Biochemist: Which surface does this 65-residue minibinder cover on its target, a DUF6314 domain-containing protein from Actinomycetes?

The target sequence is MSEEQHGVADFLRGRWRVRRRVVDHRAGQEGAFTGWAVFADDPESGQLAYHEEGEVELGGVRRPATRSLRYAERGADVLDVTFADGREFYRLRLGEGGWSADHWCSPDTYLVAGRITGPDSYTERWRATGPAKDYELLTDYERDGGPEGP

The starting binder is RELTAAEAAAHPDAYTIRIRVEDEDGRRRTRDVVVVLFFGGEYPYVDEDGTVRRLTYPELLRLLR

The two are predicted to dock like this:
């Protein structure tokens, strides 16, 4: 984290290059996503609006794809993450350079682990398991921009 | 097993994907659709009328092509 950032929302705010690898252990399939993401202030709600846009790749086929989430500040190190429609997803609680959480979407369990790897980089890993589901998402985020200002 | 379109869109594995489609007149256009990508070997897809269909992987690839 840079000296100028005092909370997890401040660290996340901005534009990121995104590279994501998907491994579906149940189906024996792999996928990828490459693109960008933005955490932007939404003045109407007071939340960070997360939007990613890029290309998903499955079986050699590439198509434009998007995904959106919302992040609501609950404290300097705590964000409530929701889907675009407001349903609860998980609570991000920053500690010791990273976060971990779980989400129950019956009958499946989703585990997330995030790790800040530098002032302009972090990773996020998801593991989803259930009776018919077993996959991982491994995402690298790199801040997309010029030199940091003063 | 019966997902509504709203439930599919709020699923942790859902993506909005732009696909190519052909109208009754044979004209080509694009459309944004919601697909749940990792749903136990099936791929829920929200059809134009809001109906959720479950695609196999080959069917998903044909949809994306």
């Amino acid at each position: 984290m840079s000296e100028e950032q005092h909370g997890v929302a401040d660290f996340l705010r901005g534009r990121w290059r995104v590279r994501r690898r998907v491994v579906d252990h149940r189906a024996g399939q792999e996928g990828a996503f490459t693109g960008w993401a933005v955490f932007a202030d939404d003045p109407e709600s007071g939340q960070l609006a997360y939007h990613e846009e890029g290309e998903v790749e499955l079986g050699g086929v590439r198509r434009p794809a998007t995904r959106s989430l919302r992040y609501a500040e609950r404290g300097a190190d705590v964000l409530d993450v929701t889907f675009a429609d407001g349903r609860e997803f998980y609570r991000l609680r920053l500690g010791e350079g990273g976060w971990s959480a779980d989400h129950w979407c019956s009958p499946d369990t989703y585990l997330v682990a995030g790790r800040i790897t530098g002032p302009d980089s972090y990773t996020e890993r998801w593991r989803a398991t259930g009776p018919a589901k077993d996959y991982e998402l491994l995402t690298d985020y790199e801040r997309d921009g010029g030199p940091e200002g003063p | 097993r019966e997902l509504t379109a709203a439930e599919a869109a709020a699923h942790p594995d859902a993506y909005t994907i732009r696909i190519r489609v052909e109208d009754e007149d044979g004209r080509r256009r694009t459309r944004d659709v919601v697909v749940v990508l990792f749903f136990g070997g099936e791929y829920p897809y929200v059809d134009e009328d809001g109906t959720v269909r479950r695609l196999t992987y080959p069917e998903l690839l044909r949809l994306l092509r």

Structural biologist: It covers mostly strands and some adjoining loops. The binder's first strand pairs with the target backbone at Pro64 and Thr66, its loops reach target Phe83, Tyr110 and Tyr135, and its second helix lies near target Leu58. All structures and binding outcomes here are computational estimates, not measurements.

Biochemist: What happens to affinity with Ala9→Arg and Phe39→Tyr?

Structural biologist: Predicted affinity holds steady, so the start remains the working design. Position 9, in the first helix, makes no lasting contact either way, and either ring at loop position 39 only grazes target Lys133.

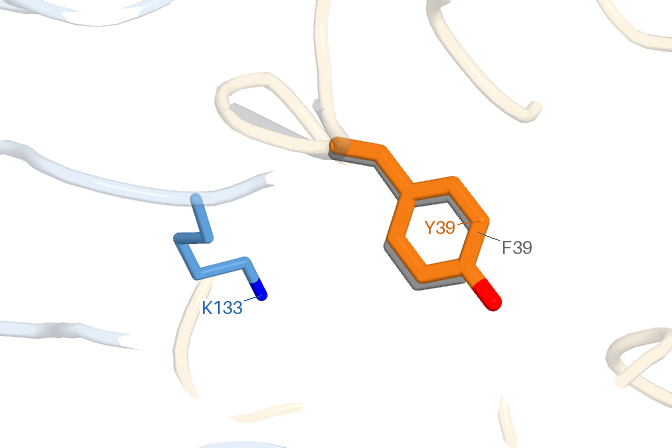
Phe39→Tyr beside target Lys133, with the old side chain gray, the new one orange and the target blue. Dashes in these pictures mark polar contacts in a single prediction; a bond that most other predictions lack is treated as absent in the text.

Biochemist: Would you expect Tyr57→Arg and Leu64→Met to help engagement?

Structural biologist: No, modelled engagement seems unaffected, and neither is kept. In the second helix, Arg57 hydrogen-bonds to target Gln29 instead of Gly59, and Met64 adds target Val61. Binder Asp13 loses target Tyr110, perhaps offsetting the gains.

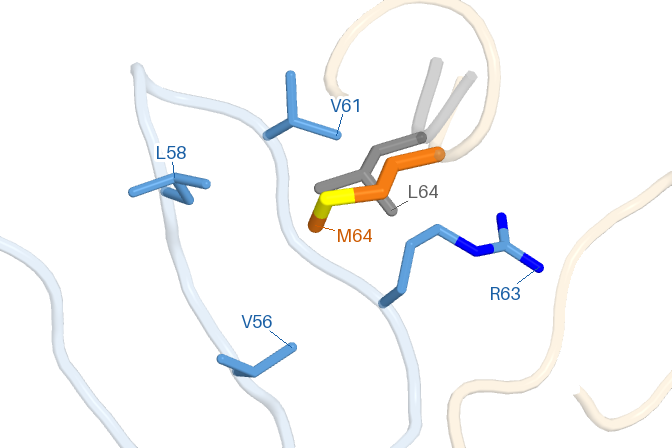
Leu64→Met with target Val56, Leu58, Val61 and Arg63.

Biochemist: In which direction do Phe38→Arg and Leu64→Glu push binding?

Structural biologist: Sharply downward, by prediction. Loop residue Phe38 normally rests against target Val22, Asp24 and Tyr135, and Leu64 against target Arg63. Charges may suit these packed positions poorly, but the mutant cannot be placed reliably, so its contacts are unknown.

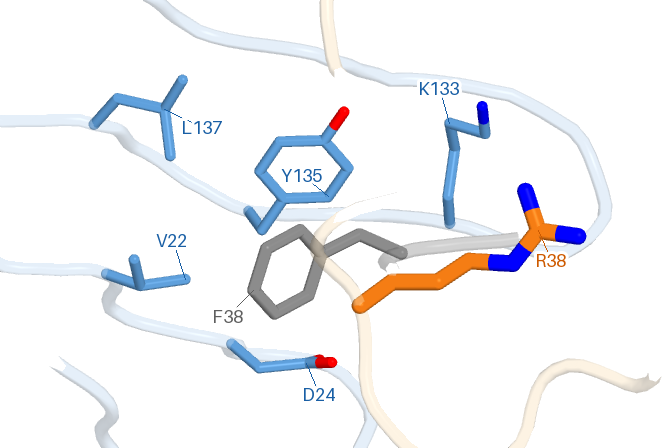
Phe38→Arg with target Val22, Asp24 and Tyr135.

Biochemist: Do Glu2→Arg, Gly40→Ser and Tyr57→Leu improve on the working design?

Structural biologist: No, the prediction is roughly equal, and none is kept. Position 2 stays out of the interface. Loop residue Ser40 preserves the backbone bond to target Ala132 and adds Arg26, while Leu57, lacking a hydroxyl, loses the bond to target Gly59.

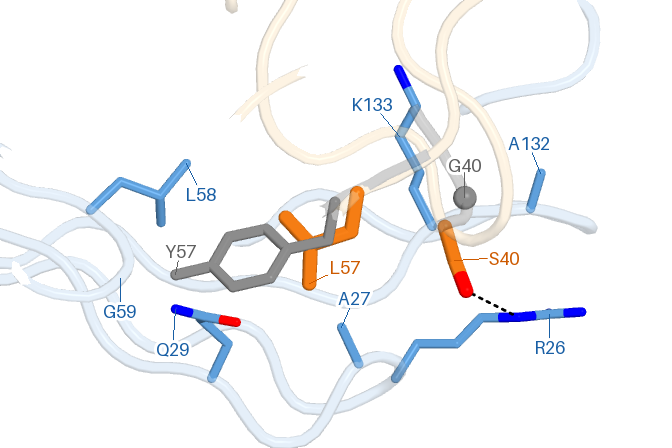
Gly40→Ser and Tyr57→Leu with target Arg26, Gln29, Gly59 and Ala132.

Biochemist: Will Phe38→Met, Tyr57→Ile and Leu64→Phe let the binder engage more strongly?

Structural biologist: No, far less strongly in the model, with no trustworthy arrangement of the complex. The replacements are all uncharged, so shape may matter too, possibly a ring at 38 against target Tyr135, though no mutation is isolated.

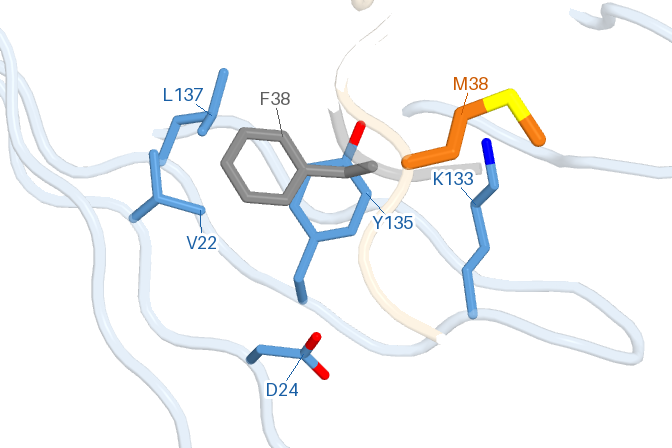
Phe38→Met with target Val22, Asp24 and Tyr135.

Biochemist: After Tyr15→Trp, Arg18→Glu and Tyr57→Arg, does it bind more or less avidly?

Structural biologist: Apparently neither; computed binding looks unchanged, and the working design stays. In the first strand, Trp15 exchanges a hydrogen bond to target Arg20 for one to Glu52 and lies against Arg67 and Leu137. Glu18 forms a salt bridge with target Arg63, and Arg57 bonds to target Gln29. These attractive contacts leave the tie unexplained.

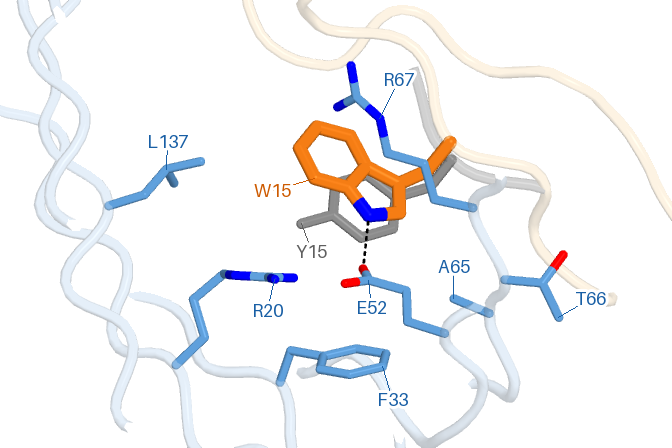
Tyr15→Trp with target Arg20, Glu52, Arg67 and Leu137.

Biochemist: What happens to affinity with Tyr15→Trp, Thr30→Glu and Leu60→Phe?

Structural biologist: Predicted affinity rises, and all three enter the working design. Trp15 gives up the bond to target Arg20 and lays its broad ring against Arg67. Second-strand position 30, previously uninvolved, gains a salt bridge to target Arg63. In the second helix, Phe60 packs against target Leu58, which leucine only brushes. Any of these could contribute.

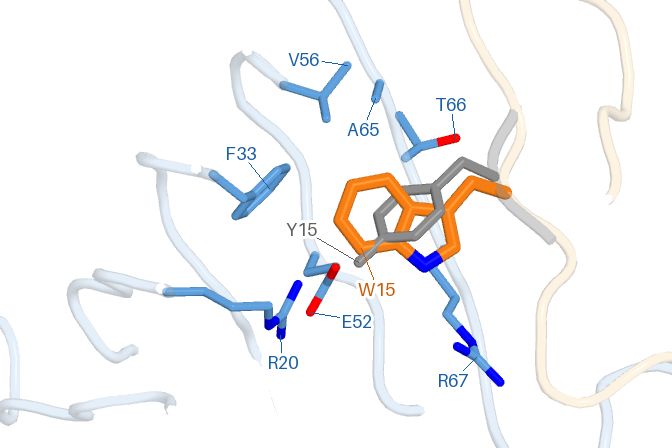
Tyr15→Trp with target Arg20, Phe33, Ala65 and Arg67.

Biochemist: Would you expect Ile19→Leu to help?

Structural biologist: Yes, it is predicted to help, and it is carried forward. The contacts don't explain why: this first-strand residue goes from skimming target Arg63 to no stable contact, and binder Arg65 loses target Val61. Leucine may fit the binder's own fold better.

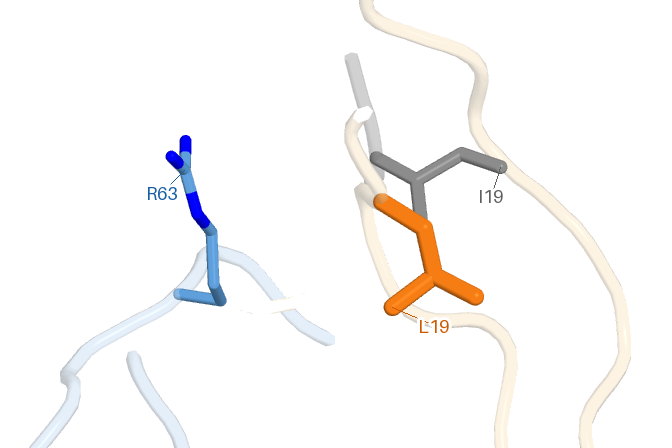
Ile19→Leu with target Arg63.

Biochemist: Which way do Trp15→Tyr, Arg18→Glu and Tyr57→Arg push binding?

Structural biologist: Steeply downward, in the prediction. In the working design, Trp15 reaches target Glu52, Arg67 and Leu137; tyrosine retains only Arg67. Glu18 again bridges to target Arg63, and Arg57 bonds to target Gln29. Since that pair gives a tie when introduced with tryptophan, it may carry a cost that the larger ring offsets.

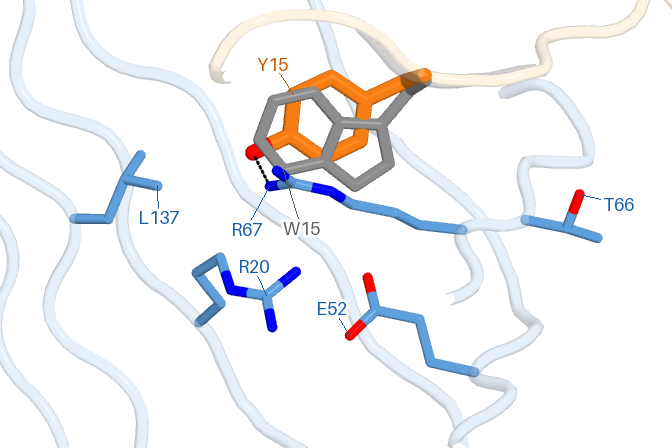
Trp15→Tyr with target Glu52, Arg67 and Leu137.

Biochemist: Is the design with Asp13→His, Arg18→Pro and Leu64→Ile an improvement?

Structural biologist: No, it is a large predicted step backward. Loop residue Asp13 hydrogen-bonds to target Tyr110 and Tyr135 and pairs with Lys133; histidine adds packing but, of those bonds, keeps only Tyr135. Pro18 has no amide hydrogen and loses the strand pairing with target Pro64, while Ile64 loses target Leu58. Each is a plausible cause.

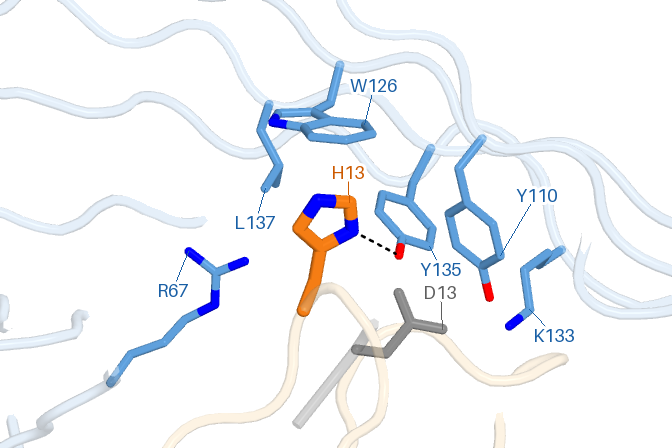
Asp13→His with target Tyr110, Trp126, Lys133 and Tyr135.

Biochemist: Will Ala6→Leu, Asp13→Leu and Leu61→Phe make engagement stronger?

Structural biologist: No, it is expected to be much weaker. Leu13 touches target Tyr135 and Leu137 but cannot reproduce aspartate's polar bonds. In the helices, Leu6 loses a backbone bond to target Arg87, and Phe61 sits more fully against target Leu58 and Gly59. Losing Asp13 is shared with the previous design, suggesting that packing cannot replace its carboxylate.

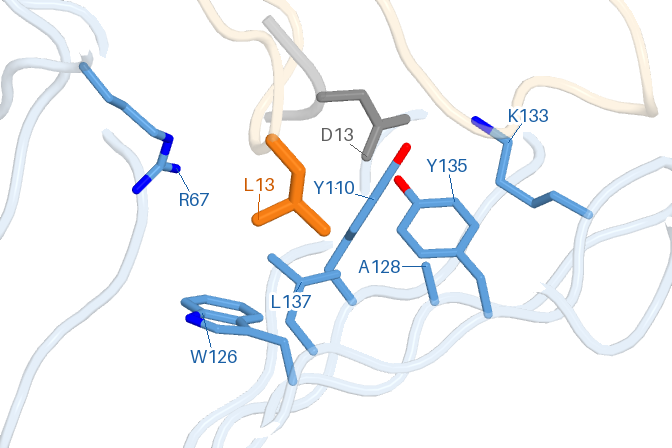
Asp13→Leu with target Tyr110, Lys133, Tyr135 and Leu137.

Biochemist: After Trp15→Ser and Glu30→Tyr, does it bind more or less avidly?

Structural biologist: Less avidly, the model suggests. The small serine forfeits tryptophan's contacts and scarcely reaches target Thr66. Tyr30 touches and hydrogen-bonds to target Arg63, but without the opposite charge. Either loss could matter.

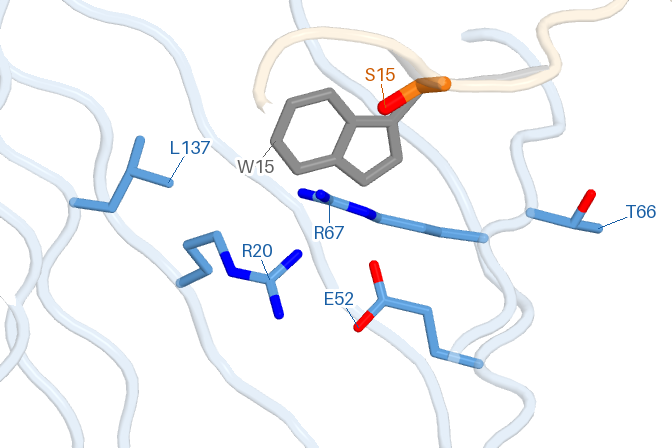
Trp15→Ser with target Glu52, Thr66, Arg67 and Leu137.

Biochemist: What does Ala14→Gly do to affinity?

Structural biologist: Computed affinity falls. This first-strand position loses its backbone hydrogen bond to target Arg67. Glycine can make the same bond, so its extra flexibility may be loosening the strand.

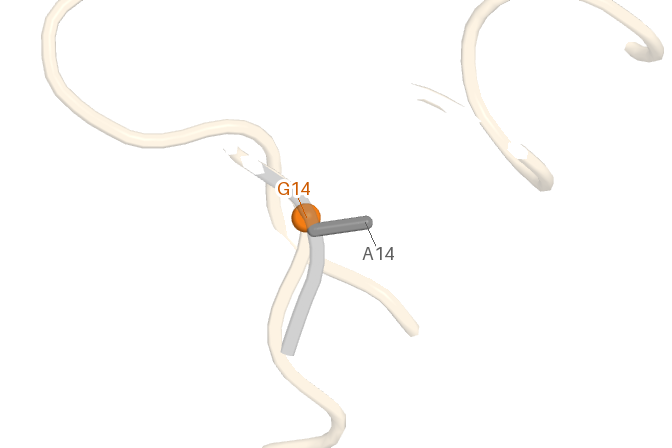
Ala14→Gly, with no target residue near enough to be drawn.

Biochemist: Would you expect Ala9→Arg and Phe38→His to help engagement?

Structural biologist: Yes, they should help, by prediction, and both join the working design. His38 gives up target Val22 but keeps a ring against Asp24, Lys133 and Tyr135, adding a hydrogen bond to Asp24 and a backbone bond to Lys133. Arg9 still finds no partner and also appears in an earlier tie, so histidine is the likelier contributor, though it is not tested alone.

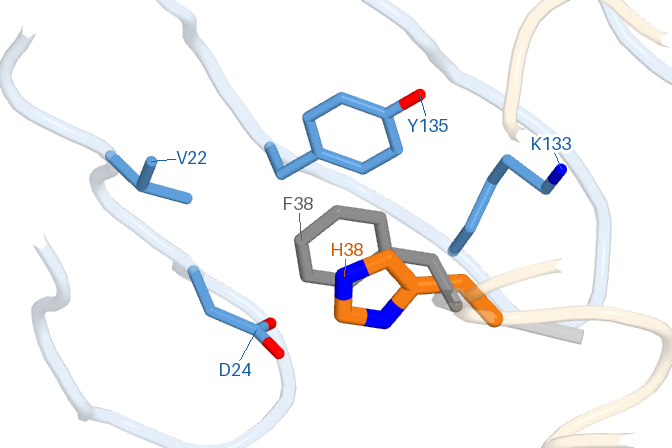
Phe38→His with target Val22, Asp24, Lys133 and Tyr135.

Biochemist: In which direction do Phe39→Asp and Tyr57→Arg move binding?

Structural biologist: Nowhere; predicted binding stays put, and neither is kept. Arg57 meets target Gln29 much as tyrosine does. Asp39 brings a negative charge near target Asp108, and binder His38 loses target Asp24 without evident cost, so that hydrogen bond may not be essential.

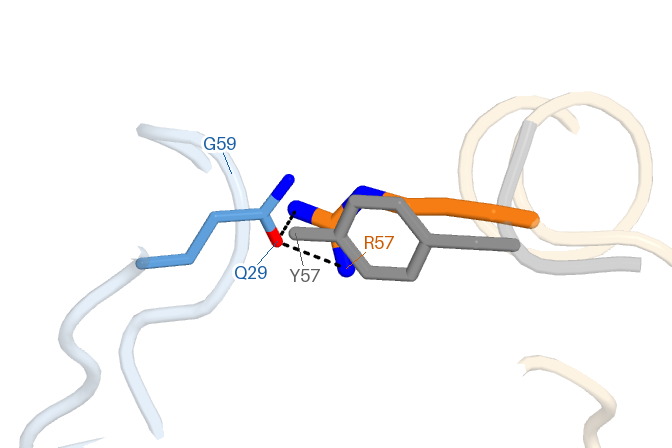
Tyr57→Arg with target Gln29 and Gly59.

Biochemist: Do Ala6→Val, His38→Val and Arg65→Gln improve on the working design?

Structural biologist: No, they are a predicted step backward. Val38 loses target Asp24 and hardly reaches Lys133 or Tyr135, consistent with a preference for a ring. Terminal Gln65 also loses a backbone bond to target Arg63, although Val6 gains one to target Arg87.

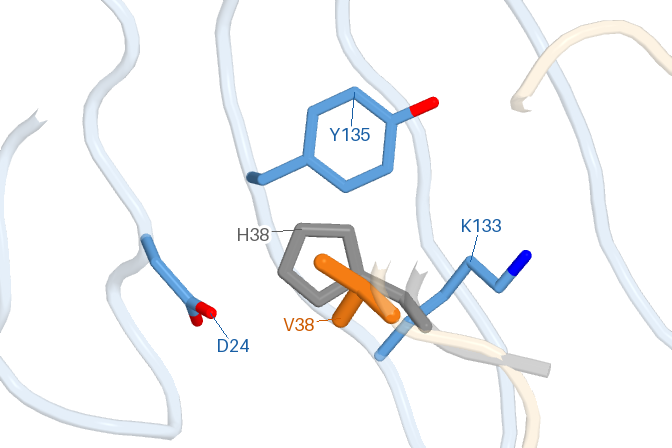
His38→Val with target Asp24, Lys133 and Tyr135.

Biochemist: Will Ala14→His and Phe39→Asp let it engage more strongly?

Structural biologist: No, far less strongly, as modelled. His14 only brushes target Arg67 and Phe83, Asp39 has no steady partner, and binder His11 loses target Cys105. Because Asp39 is tolerated alongside Arg57, suspicion falls on the bulkier residue at 14, though the contacts don't explain so large a drop.

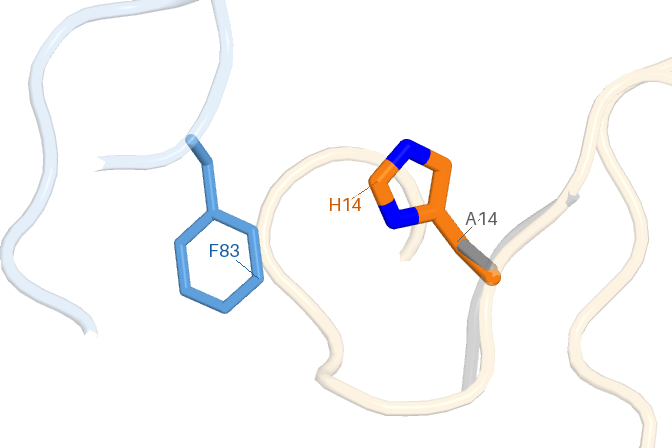
Ala14→His with target Phe83.

Biochemist: After Ile17→Val, is binding more or less avid?

Structural biologist: Less avid, it seems from the prediction. Both first-strand residues lightly touch target Val56, Pro64 and Ala65, but the shorter valine no longer reaches Arg63. Isoleucine's extra carbon may fill useful space there or within the binder.

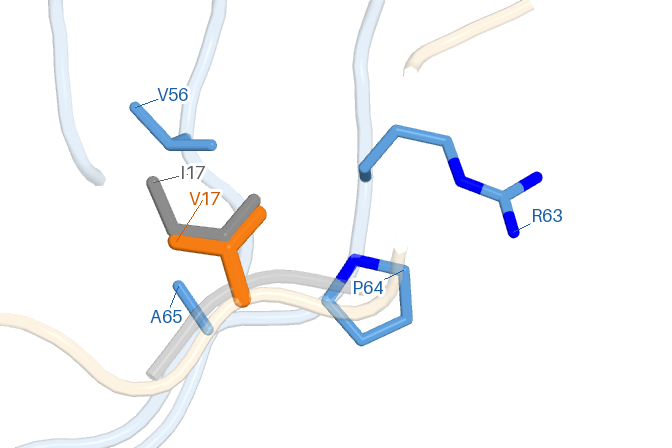
Ile17→Val with target Val56, Arg63, Pro64 and Ala65.

Biochemist: Which design comes out best overall?

Structural biologist: The one carrying Ala9→Arg, Tyr15→Trp, Ile19→Leu, Thr30→Glu, Phe38→His and Leu60→Phe. It is predicted to bind far better than the start, with a confidently modelled interface.

Its sequence is RELTAAEARAHPDAWTIRLRVEDEDGRRRERDVVVVLHFGGEYPYVDEDGTVRRLTYPEFLRLLR

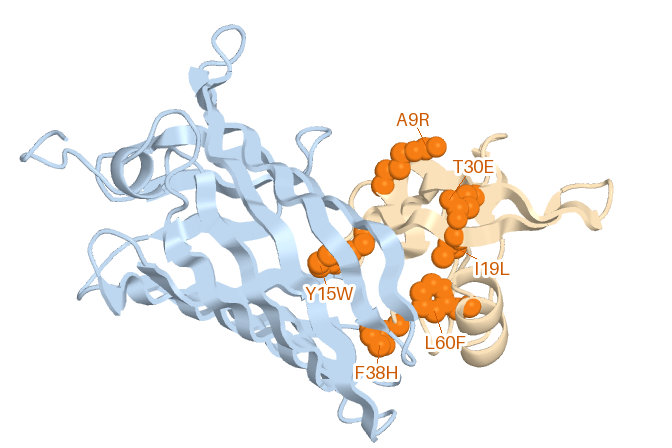
The final complex, with the target pale blue, the binder pale orange and side chains that differ from the start as orange spheres.

Biochemist: So what does this target want from a binder?

Structural biologist: The predictions favor a strand whose Thr16 and Arg18 backbones pair with target Thr66 and Pro64. Ahead of it, binder Pro12 nestles among target Phe83, Phe89 and Tyr110, and Asp13 supplies a carboxylate for target Tyr110, Lys133 and Tyr135. They also favor a broad ring at 15, where tryptophan ends up against target Arg20, Phe33, Ala65 and Arg67, together with an acid at 30 for target Arg63 and phenylalanine at 60 for target Leu58. The best design has a polar ring at 38 beside target Asp24 and Tyr135, and leucine at 64 against target Leu58 and Val61. Binder Ala14, Ile17 and Leu19 are preferred despite their sparse contacts, whereas positions 39 and 57 appear more tolerant.

The predictions argue against glycine at 14 and valine at 17. With less certainty, because those mutations come in combinations, they also discourage bulk at 14, replacing Asp13, shrinking Trp15, putting proline in the paired strand, or removing the ring at 38.